Q: The target is a VOC family protein from Actinomycetes, and the binder is a nanobody, each numbered sequentially along its chain.
Target sequence: MLCRDEGEIDAYWANLSHVPDSEQCGWCKDRFGISWQIIPENMADLTRRPEQIGVMMGQKKIVIEELENA
Starting binder, the first template: QVQLVESGGGLVQAGGSLRLSCAASGATEGIPAMTWFRQAPGKEREFVAAVSREDGSTTYLPSVKGRFTISRDNAKNTVYLQMSSLKPEDTAVYYCGGFMLLYGGGLLILIYWGQGTQVTVSS

The predicted pose of the binder on its target:
Amino acid sequence: MLCRDEGEIDAYWANLSHVPDSEQCGWCKDRFGISWQIIPENMADLTRRPEQIGVMMGQKKIVIEELENA
Amino acid sequence: QVQLVESGGGLVQAGGSLRLSCAASGATEGIPAMTWFRQAPGKEREFVAAVSREDGSTTYLPSVKGRFTISRDNAKNTVYLQMSSLKPEDTAVYYCGGFMLLYGGGLLILIYWGQGTQVTVSS
């Protein structure tokens, strides 16, 4: 799922994430056991610097602002 | 399929040194970045160090900066964490992590974690 902004990420995450222990780096599982990745369309640009990489690897839901401010 | 295997953990006295290794195997074409995280008993997993694939630049948890060094050996597909001046608060299970960008009808990020290696620093 490629999202334009944090609003789309939050909406999809709220509707799809059902298994908290499966949450990592934008991945979640729905109630049927199907895996989804919910990430911004510019994710490659947000994971270039080592500071951004460290932040992303520690996230569950992707928070764009945290990657931009890293 | 990528597998990450950590090694080099153990028991060491405060002030000592250890070198952790993270060997990547399988379809490891261009793992773009490698990280080390750690988890102490009763605490959440904590970022330790990262190295960028693009230019080899690094960043560190402030409390380990100057004591730990992350490095890569591209010929062996291995990332190292050289730990020096170890303190009891560095005691944790250390995890190697990495990710790949996968293109094909869209963008996916594949995440890989090792099983961890225990580091215990006694005073």
């Amino acid at each position: 799922m490629l999202c334009r902004d944090e609003g789309e990420i939050d909406a999809y995450w709220a509707n799809l994430s059902h298994v908290p222990d499966s949450e990592q780096c934008g991945w979640c599982k729905d109630r049927f056991g199907i895996s989804w990745q919910i990430i911004p369309e510019n994710m490659a640009d947000l994971t270039r610097r080592p500071e951004q990489i460290g932040v992303m690897m520690g996230q569950k839901k992707i928070v764009i602002e945290e990657l931009e401010n890293a | 399929q990528v597998q990450l295997v950590e090694s080099g953990g153990g028991l060491v006295q405060a002030g000592g040194s250890l070198r952790l290794s993270c060997a990547a195997s399988g379809a490891t074409e261009g793992i773009p970045a490698m990280t080390w995280f750690r988890q102490a008993p009763g605490k959440e997993r904590e970022f330790v160090a990262a190295v960028s694939r693009e230019d080899g630049s690094t960043t560190y948890l402030p409390s380990v900066k100057g004591r730990f060094t992350i490095s890569r050996d591209n010929a062996k597909n291995t990332v190292y964490l050289q730990m020096s001046s170890l303190k009891p608060e560095d005691t944790a299970v250390y995890y190697c992590g990495g990710f790949m960008l996968l293109y094909g009808g869209g963008l996916l990020i594949l995440i890989y974690w090792g099983q961890g290696t225990q580091v215990t620093v006694s005073s």
Structures and outcomes here are computed: each result is a predicted change in binding, and no binding has been measured. The first step is Ser52Leu, in the binder's CDR2. Ser52 only grazes the target's Arg48 and Pro50. How would this mutation change the binder's engagement with the target?

A: It is predicted to strengthen engagement, by a clear margin, so Leu52 joins the template. The leucine now lies against the target's Arg49 and Pro50, although the binder's neighbouring Ala50 loses its own packing on Pro50. A likely reason is that a larger, greasy side chain covers this surface better than a small polar one.

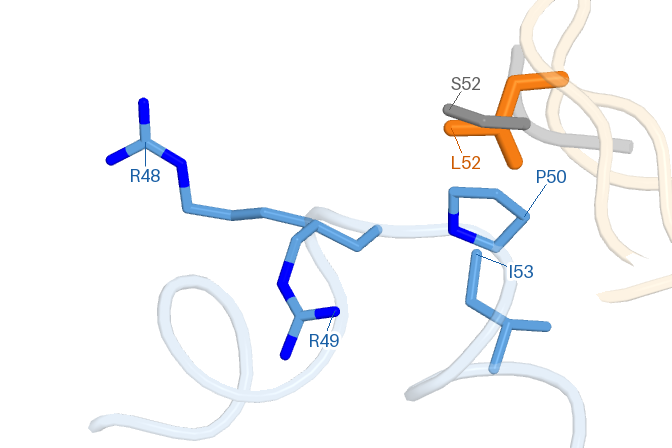
Ser52Leu on the binder, near target residues Arg48, Arg49, Pro50 and Ile53; the old side chain is gray, the new one orange and the target's residues blue. The close-ups each come from a single predicted structure, whose polar contacts are dashed; the text goes by what most predictions agree on, which may be fewer bonds.

Q: Next is Ile111Pro, late in CDR3. The binder's Ile111 packs against the target's Cys25, Met56 and Met57. What happens to binding of the target when the binder carries it?

A: Binding probably deteriorates, and badly, so Ile111 stays. The model cannot place Pro111 with any confidence, which leaves no new contacts to read. Proline is more rigid and fills space differently from isoleucine, so the old packing may not survive in this template.

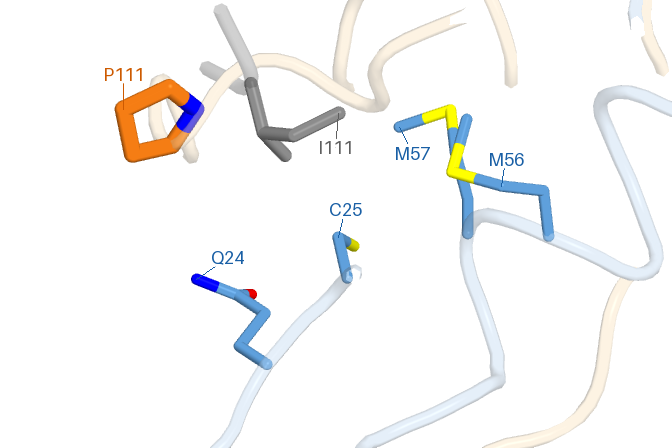
Ile111Pro on the binder, superposed on the earlier design's pose, with target residues Gln24, Cys25, Met56 and Met57.

Q: The next step pairs Ala50Pro in CDR2 with Gly98Asp in CDR3. Ala50 brushes the target's Pro50, and Gly98 brushes its Met57. Does the pair hurt or help the binder's binding to the target?

A: It hurts, by a large predicted margin, and the template is unchanged. Pro50 of the binder does pack on Pro50 of the target, while Asp98 still only brushes Met57. Elsewhere the binder's Thr35 loses Met57, Phe37 loses Gly58 and Trp113 loses its hydrogen bond to Gln24. A charged group beside greasy Met57 is a plausible problem, but the pair can't be separated.

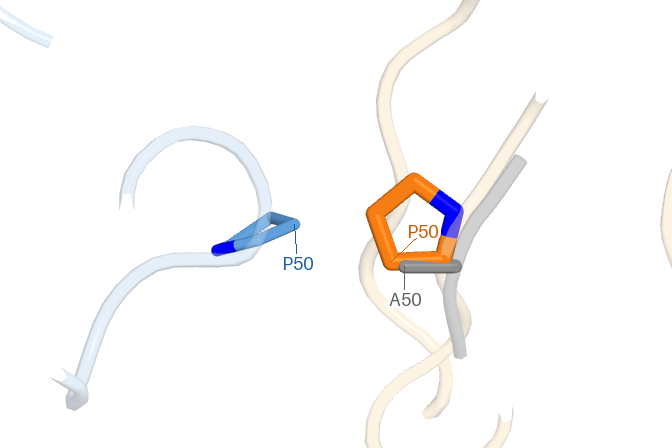
Ala50Pro on the binder, beside the target's Pro50.

Q: Evaluate the effect of Thr59Tyr, in CDR2, together with Ile109Leu, in CDR3, on the affinity of the binder for the target. Thr59 packs on the target's Pro50 and Glu51. Ile109 packs on Gln37, Ile39 and Met43, and its backbone hydrogen-bonds to Trp27 and Gln37.

A: Predicted affinity drops sharply, and both mutations are dropped. Neither new side chain gets a dependable position, so the contacts don't explain the loss. Tyrosine is much bulkier than threonine, whereas leucine differs from isoleucine mainly in shape. Either change could be responsible.

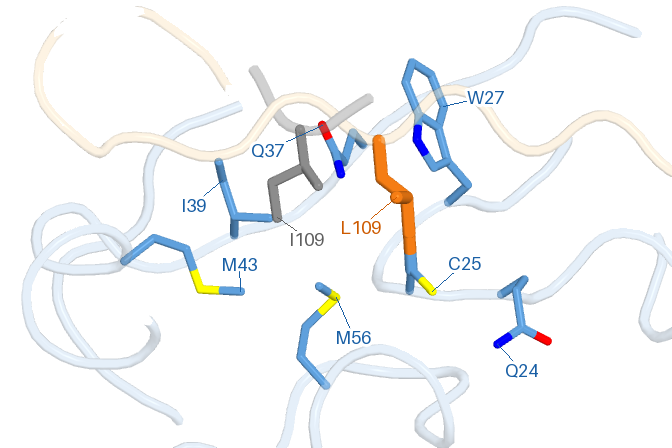
Ile109Leu on the binder, with target residues Gln24, Cys25, Trp27, Gln37, Ile39, Met43 and Met56.

Q: Ile109 comes up again, this time alone, as Ile109Phe. The old residue's contacts are those just described. I was wondering whether you might tell me if this change makes the binder a weaker binder of the target.

A: Yes, a much weaker binder, according to the prediction, so Ile109 remains. Phe109 keeps the packing on the target's Gln37, Ile39 and Met43 and even adds Met56, but the backbone hydrogen bond to Trp27 disappears. The larger aromatic ring may fit too tightly here for the strand pairing to stay intact.

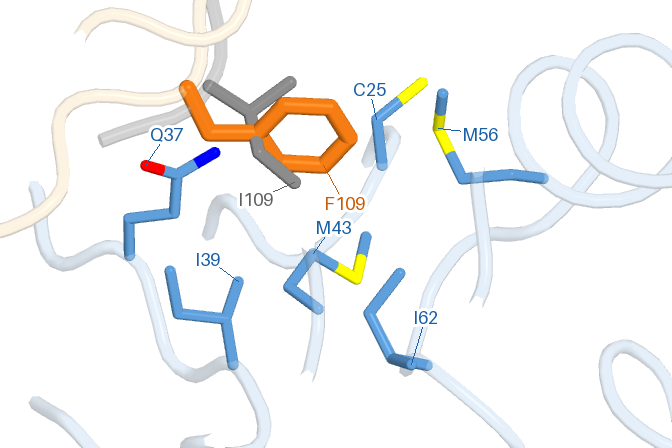
Ile109Phe on the binder, with target residues Cys25, Gln37, Ile39, Met43, Met56 and Ile62.

Q: Now three mutations together: Leu52Tyr in CDR2, with Phe99Met and Leu107Tyr in CDR3. Leu52 packs on the target's Arg49 and Pro50; Phe99 on Thr47, Ile53 and Met56; Leu107 on Leu2, Ile39 and Met43. Is this variant a poorer binder of the target than the template?

A: Yes, a far poorer binder, as modelled, and none of the three is kept. All three new side chains lack a trustworthy placement. The set trades one aromatic ring away and puts two in where leucines sat, so several greasy contacts are disturbed at once and no single change can be blamed.

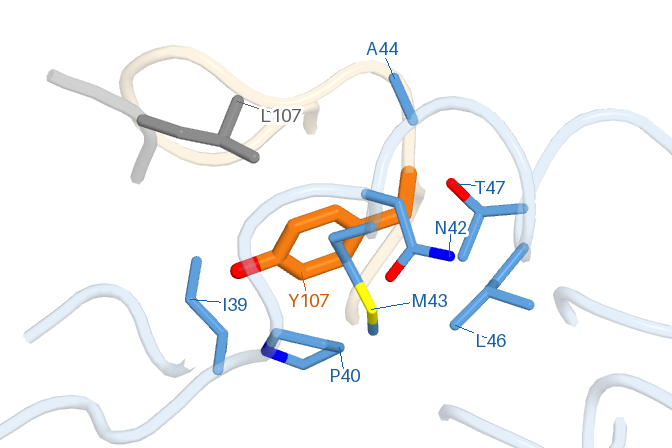
Leu107Tyr on the binder, superposed on the earlier design's pose, with target residues Ile39, Pro40, Asn42, Met43, Ala44, Leu46 and Thr47.

Q: Another triple follows: Ser57Gly and Thr59Arg in CDR2, and Leu101Ser in CDR3. Ser57 packs on the target's Pro50, Thr59 on Pro50 and Glu51, and Leu101 on Ala44. How would these mutations change the binder's engagement with the target?

A: They are predicted to weaken it greatly, and the template stands. No new contact can be read with confidence. Glycine and serine both offer less surface than the residues they replace, which may cost packing on Pro50 and Ala44. Arg59 could in principle attract Glu51, but any such gain doesn't rescue the set.

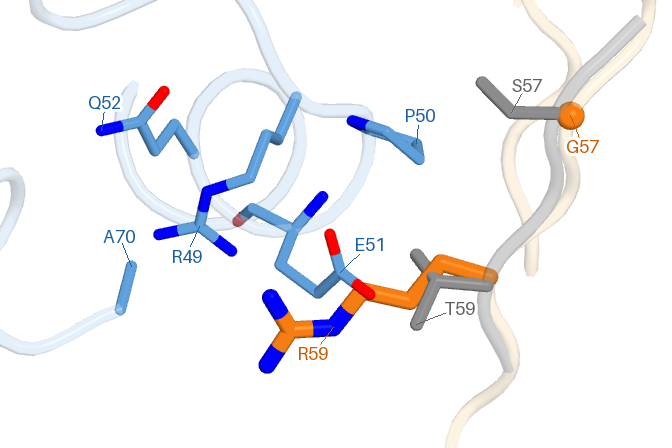
Ser57Gly and Thr59Arg on the binder, superposed on the earlier design's pose, with target residues Arg49, Pro50, Glu51, Gln52 and Ala70.

Q: Thr35Leu, in CDR1, comes next with Ile109Asn, in CDR3. Thr35 packs on the target's Met57, and Ile109 has its packing and backbone hydrogen bonds as before. What happens to binding of the target when the binder carries both?

A: Binding probably deteriorates severely; Thr35 and Ile109 are retained. The new residues have no well-defined positions. Asn109 would put a polar side chain among Ile39 and Met43 of the target, a likely cost, though Leu35 may contribute as well.

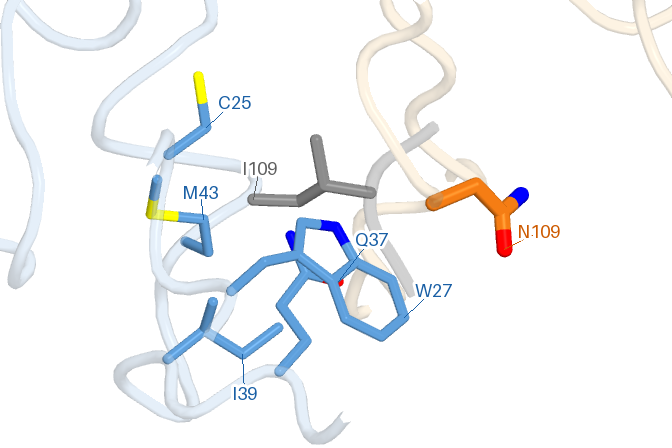
Ile109Asn on the binder, with target residues Cys25, Trp27, Gln37, Ile39 and Met43.

Q: Two CDR3 mutations now, Leu108Met and Tyr112Ile. Leu108 packs on the target's Trp27 and Gln37, while Tyr112 just reaches Met57. Do they hurt or help the binder's binding to the target?

A: They hurt, and the predicted loss is large, so neither is carried forward. Met108 holds on to Trp27 but not Gln37, Ile112 has no lasting contact with the target, and the binder's Trp113 loses its hydrogen bond to Gln24. That last loss may matter, but the contacts don't show which mutation causes it.

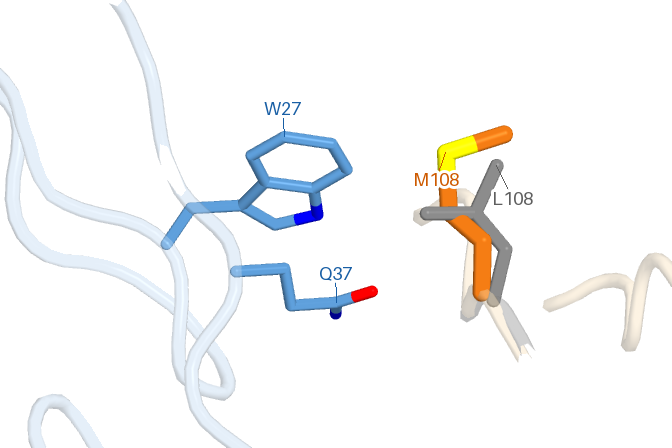
Leu108Met on the binder, with target residues Trp27 and Gln37.

Q: Evaluate the effect of Gly98Asn, a single CDR3 mutation, on the affinity of the binder for the target. Gly98 lies at the edge of the target's Met57, with only slight contact.

A: Affinity is expected to fall steeply, and Gly98 stays. The asparagine can't be placed reliably. Since glycine has no side chain, any replacement adds bulk, and this one also adds polarity beside a greasy methionine; either could be the trouble.

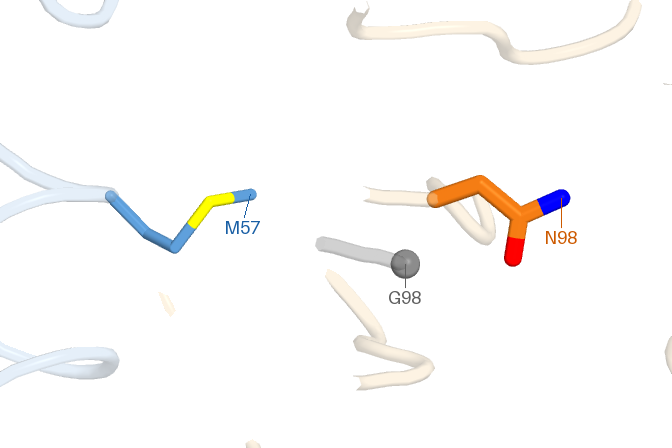
Gly98Asn on the binder, beside the target's Met57.

Q: Back to CDR2, with Leu52Ala alone. Leu52 packs on the target's Arg49 and Pro50. I was wondering whether you might tell me if this change makes the binder a weaker binder of the target.

A: Yes, a weaker binder by prediction, though the drop is less drastic than in the steps just before it. Leu52 is kept. Ala52 still packs on Pro50 but no longer on Arg49. The binder's Ala50 regains Pro50 and Phe99 gains Met57, while Thr35 loses Met57. The shorter side chain probably covers too little of the surface for those gains to make up the difference.

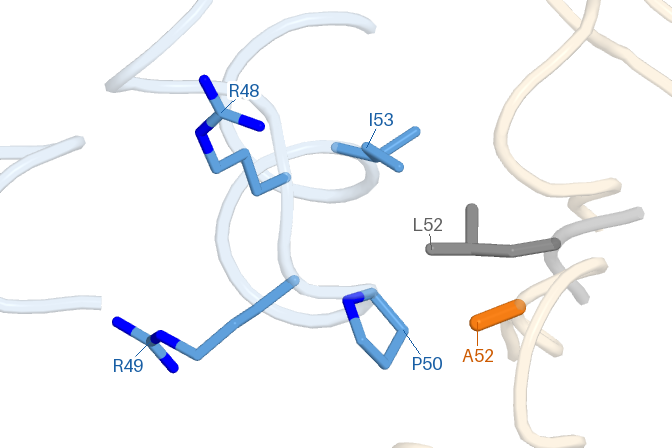
Leu52Ala on the binder, with target residues Arg48, Arg49, Pro50 and Ile53.

Q: The next variant combines Thr58Ala and Thr59Arg in CDR2 with Leu107Glu in CDR3. Thr58 skims the target's Pro50, Thr59 packs on Pro50 and Glu51, and Leu107 packs on Leu2, Ile39 and Met43. Is it a poorer binder of the target than the template?

A: Yes, a far poorer one in the predictions, and all three mutations are discarded. None of the new residues is positioned with confidence. Glu107 would bring a negative charge to a greasy patch, the most obvious chemical mismatch of the three, but the set doesn't isolate it.

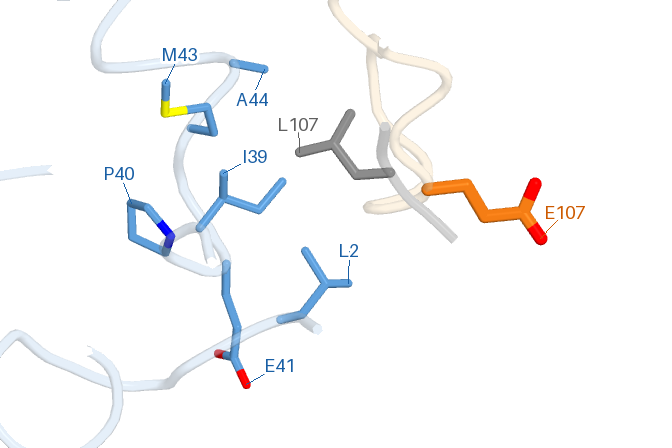
Leu107Glu on the binder, with target residues Leu2, Ile39, Pro40, Glu41, Met43 and Ala44.

Q: Three CDR3 mutations follow: Gly97Ile, Leu101Val and Leu108Tyr. Gly97 barely meets the target's Met57, Leu101 packs on Ala44, and Leu108 packs on Trp27 and Gln37. How would they change the binder's engagement with the target?

A: Engagement is predicted to weaken heavily, and the template is unchanged. The model settles on no clear position for any of the three. Ile97 adds bulk where there was none, Val101 is slightly shorter than leucine and Tyr108 is larger, so crowding is possible, but the contacts don't settle it.

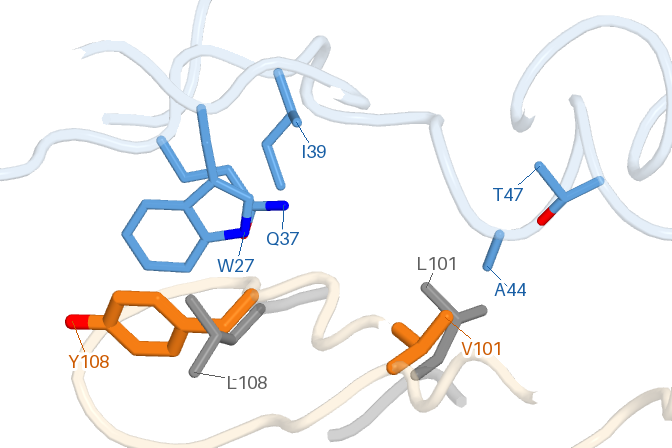
Leu101Val and Leu108Tyr on the binder, with target residues Trp27, Gln37, Ile39, Ala44 and Thr47.

Q: Thr35Ile in CDR1 is now paired with Phe99Asn in CDR3. Thr35 packs on the target's Met57, and Phe99 on Thr47, Ile53 and Met56. What happens to binding of the target when the binder carries the pair?

A: Binding probably deteriorates by a wide margin, so both old residues stay. Neither replacement has a dependable pose. Asn99 swaps a large aromatic ring for a small polar group facing Ile53 and Met56, a likely loss of greasy contact, with Ile35's share unknown.

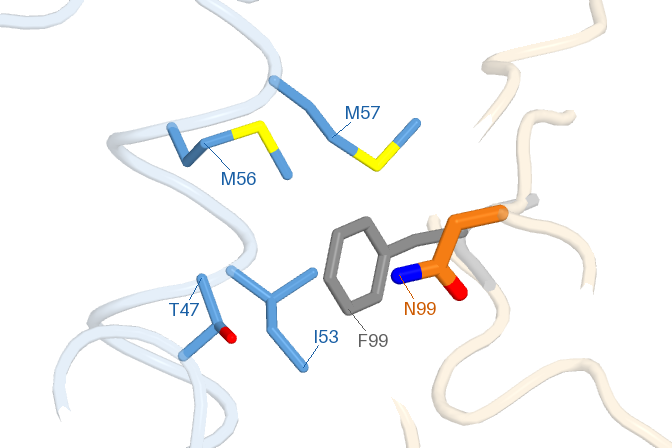
Phe99Asn on the binder, superposed on the earlier design's pose, with target residues Thr47, Ile53, Met56 and Met57.

Q: Now Leu52Ile and Ser57Trp in CDR2 join Gly98Phe in CDR3. Leu52 packs on the target's Arg49 and Pro50, Ser57 on Pro50, and Gly98 only brushes Met57. Does this set hurt or help the binder's binding to the target?

A: It hurts, with a large predicted loss, and nothing is carried forward. Ile52 packs on Pro50 and Ile53, and Trp57 on Pro50 and Glu51, yet Phe98 finds no stable contact. The whole binder shifts: Ala33 and Phe99 lose Ile53 and Phe37 loses Gly58, while Phe99 gains Met57, Tyr103 gains Ala44 and Ile109 gains Cys25. The added bulk may force that shift, at the expense of established packing.

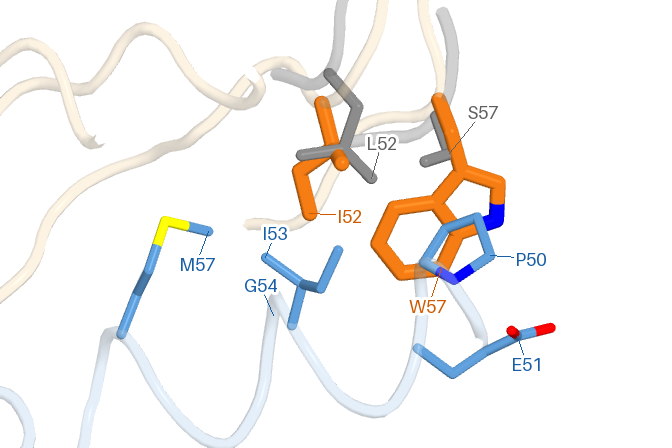
Leu52Ile and Ser57Trp on the binder, with the old binder superposed on the new pose and target residues Pro50, Glu51, Ile53, Gly54 and Met57.

Q: Evaluate the effect of Phe99Trp with Tyr112Ala, both in CDR3, on the affinity of the binder for the target. Phe99 packs on the target's Thr47, Ile53 and Met56; Tyr112 has slight contact with Met57.

A: The computed affinity decreases strongly, and the template keeps Phe99 and Tyr112. Neither new side chain is confidently placed. Tryptophan is still aromatic but larger than phenylalanine, so it may not fit the same space; losing the tyrosine ring could matter too.

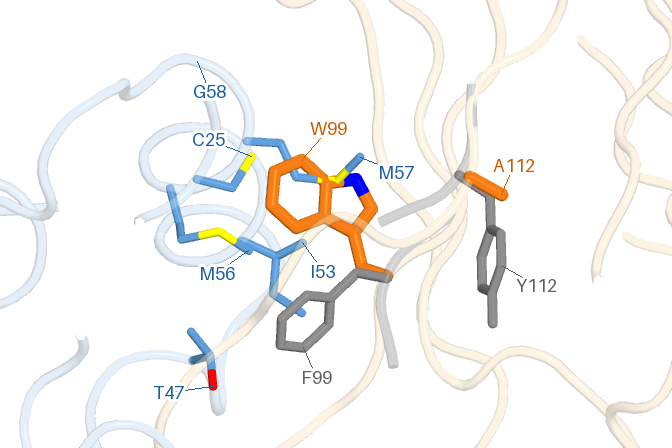
Phe99Trp and Tyr112Ala on the binder, superposed on the earlier design's pose, with target residues Cys25, Thr47, Ile53, Met56, Met57 and Gly58.

Q: The next triple is Pro32Arg in CDR1, Ser57Asp in CDR2 and Leu108Arg in CDR3. Pro32 has no steady contact with the target, Ser57 packs on Pro50, and Leu108 packs on Trp27 and Gln37. I was wondering whether you might tell me if these changes make the binder a weaker binder of the target.

A: Not weaker; stronger, by a clear predicted margin, and all three enter the template. Arg32 grazes the target's Ala44 and Thr47, Asp57 keeps Pro50, and Arg108 touches Gln37 and Ile39 only lightly. Ile109 trades its packing on Gln37 and Ile39 for Cys25 and Met56. These contacts don't clearly explain the gain, and it can't be assigned to any one mutation.

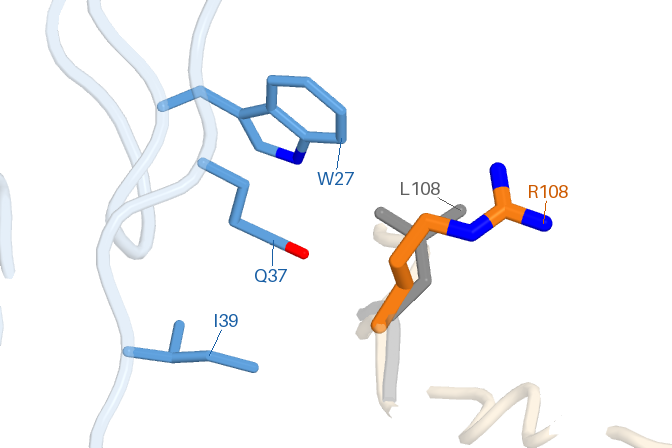
Leu108Arg on the binder, with target residues Trp27, Gln37 and Ile39.

Q: With that template, Leu102Asn is combined with Ile111Pro, both in CDR3. Leu102 has no steady contact with the target; Ile111 packs on Cys25, Met56 and Met57. Is this variant a poorer binder of the target than the template?

A: No, it is predicted to be a clearly better binder, and both mutations are kept. Pro111 packs on the target's Gln24, Cys25 and Trp27, while Asn102 still touches nothing steadily. Phe99 gains Met57 and Arg108 gains Trp27; in exchange, Thr35 loses Met57, Phe99 loses Thr47 and Leu107 loses Leu2. Ile111Pro alone did badly in the earlier template, so its effect seems to depend on context. Whether Asn102 or the mutations already present make the difference can't be told.

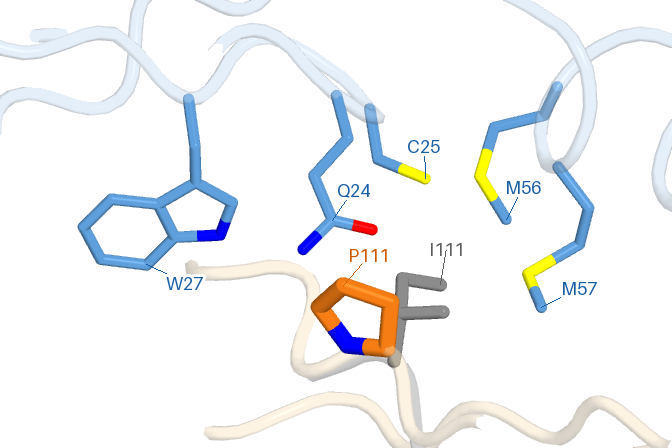
Ile111Pro on the binder, with target residues Gln24, Cys25, Trp27, Met56 and Met57.

Q: Three CDR3 mutations come next: Phe99Leu, Ile109Ala and Pro111Ala. Phe99 packs on the target's Ile53, Met56 and Met57. Ile109 packs on Met43 and Met56, with backbone hydrogen bonds to Trp27 and Gln37. Pro111 packs on Gln24, Cys25 and Trp27. How would they change the binder's engagement with the target?

A: They are predicted to weaken it severely, and the template is left as it was. Leu99 loses Met57, Ala109 keeps only the backbone hydrogen bonds, and Ala111 keeps only Cys25. Thr35 regains Met57, Leu52 regains Arg49 and Leu107 swaps Met43 for Leu2. Smaller side chains probably leave too little greasy contact in the middle of the interface, though the three losses can't be weighed separately.

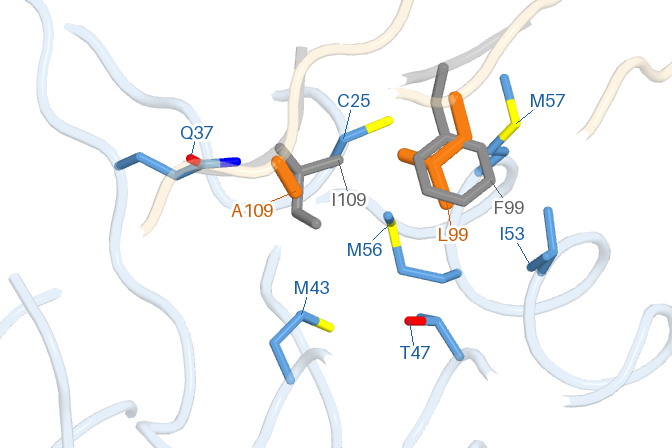
Phe99Leu and Ile109Ala on the binder, with target residues Cys25, Gln37, Met43, Thr47, Ile53, Met56 and Met57.

Q: Which design stands as the overall best, and what does it carry?

A: It is the template from the step that added Asn102 and Pro111. Relative to the start it has Pro32Arg, Ser52Leu, Ser57Asp, Leu102Asn, Leu108Arg and Ile111Pro, and it is predicted to bind far better than the starting binder.
Final binder: QVQLVESGGGLVQAGGSLRLSCAASGATEGIRAMTWFRQAPGKEREFVAAVLREDGDTTYLPSVKGRFTISRDNAKNTVYLQMSSLKPEDTAVYYCGGFMLNYGGGLRILPYWGQGTQVTVSS

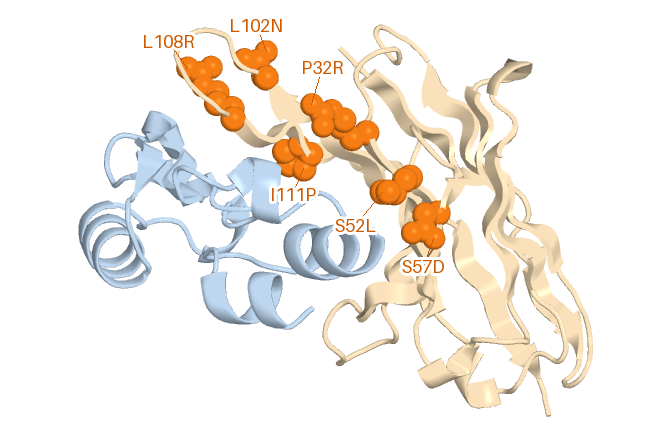
The whole final complex, with the target in pale blue, the binder in pale orange and the side chains that differ from the start as orange spheres.

Q: What does this target want from a binder?

A: The predictions favor a greasy core in CDR3. Phe99 covers the target's Ile53, Met56 and Met57, and every replacement tried there came in a losing combination. Ile109 adds packing on Met43 and Met56 to backbone hydrogen bonds with Trp27 and Gln37; phenylalanine fails there on its own, and leucine, asparagine and alanine fail in company. Leu107 is best left greasy, though tyrosine and glutamate were never tested alone.

In CDR2, position 52 wants a mid-sized greasy side chain against Pro50: leucine beats both serine and alanine in direct comparisons. Thr59 also seems worth keeping beside Pro50 and Glu51, with the doubt that its replacements always had partners. Asp57 and Arg108 are acceptable in the best design, but their separate value is unknown.

The predictions advise against filling Gly98: asparagine fails alone, and aspartate and phenylalanine fail in combinations. Position 111 calls for caution, since proline loses in one template and wins, with Asn102, in another. A mutation that fails once may deserve a second look after its surroundings change.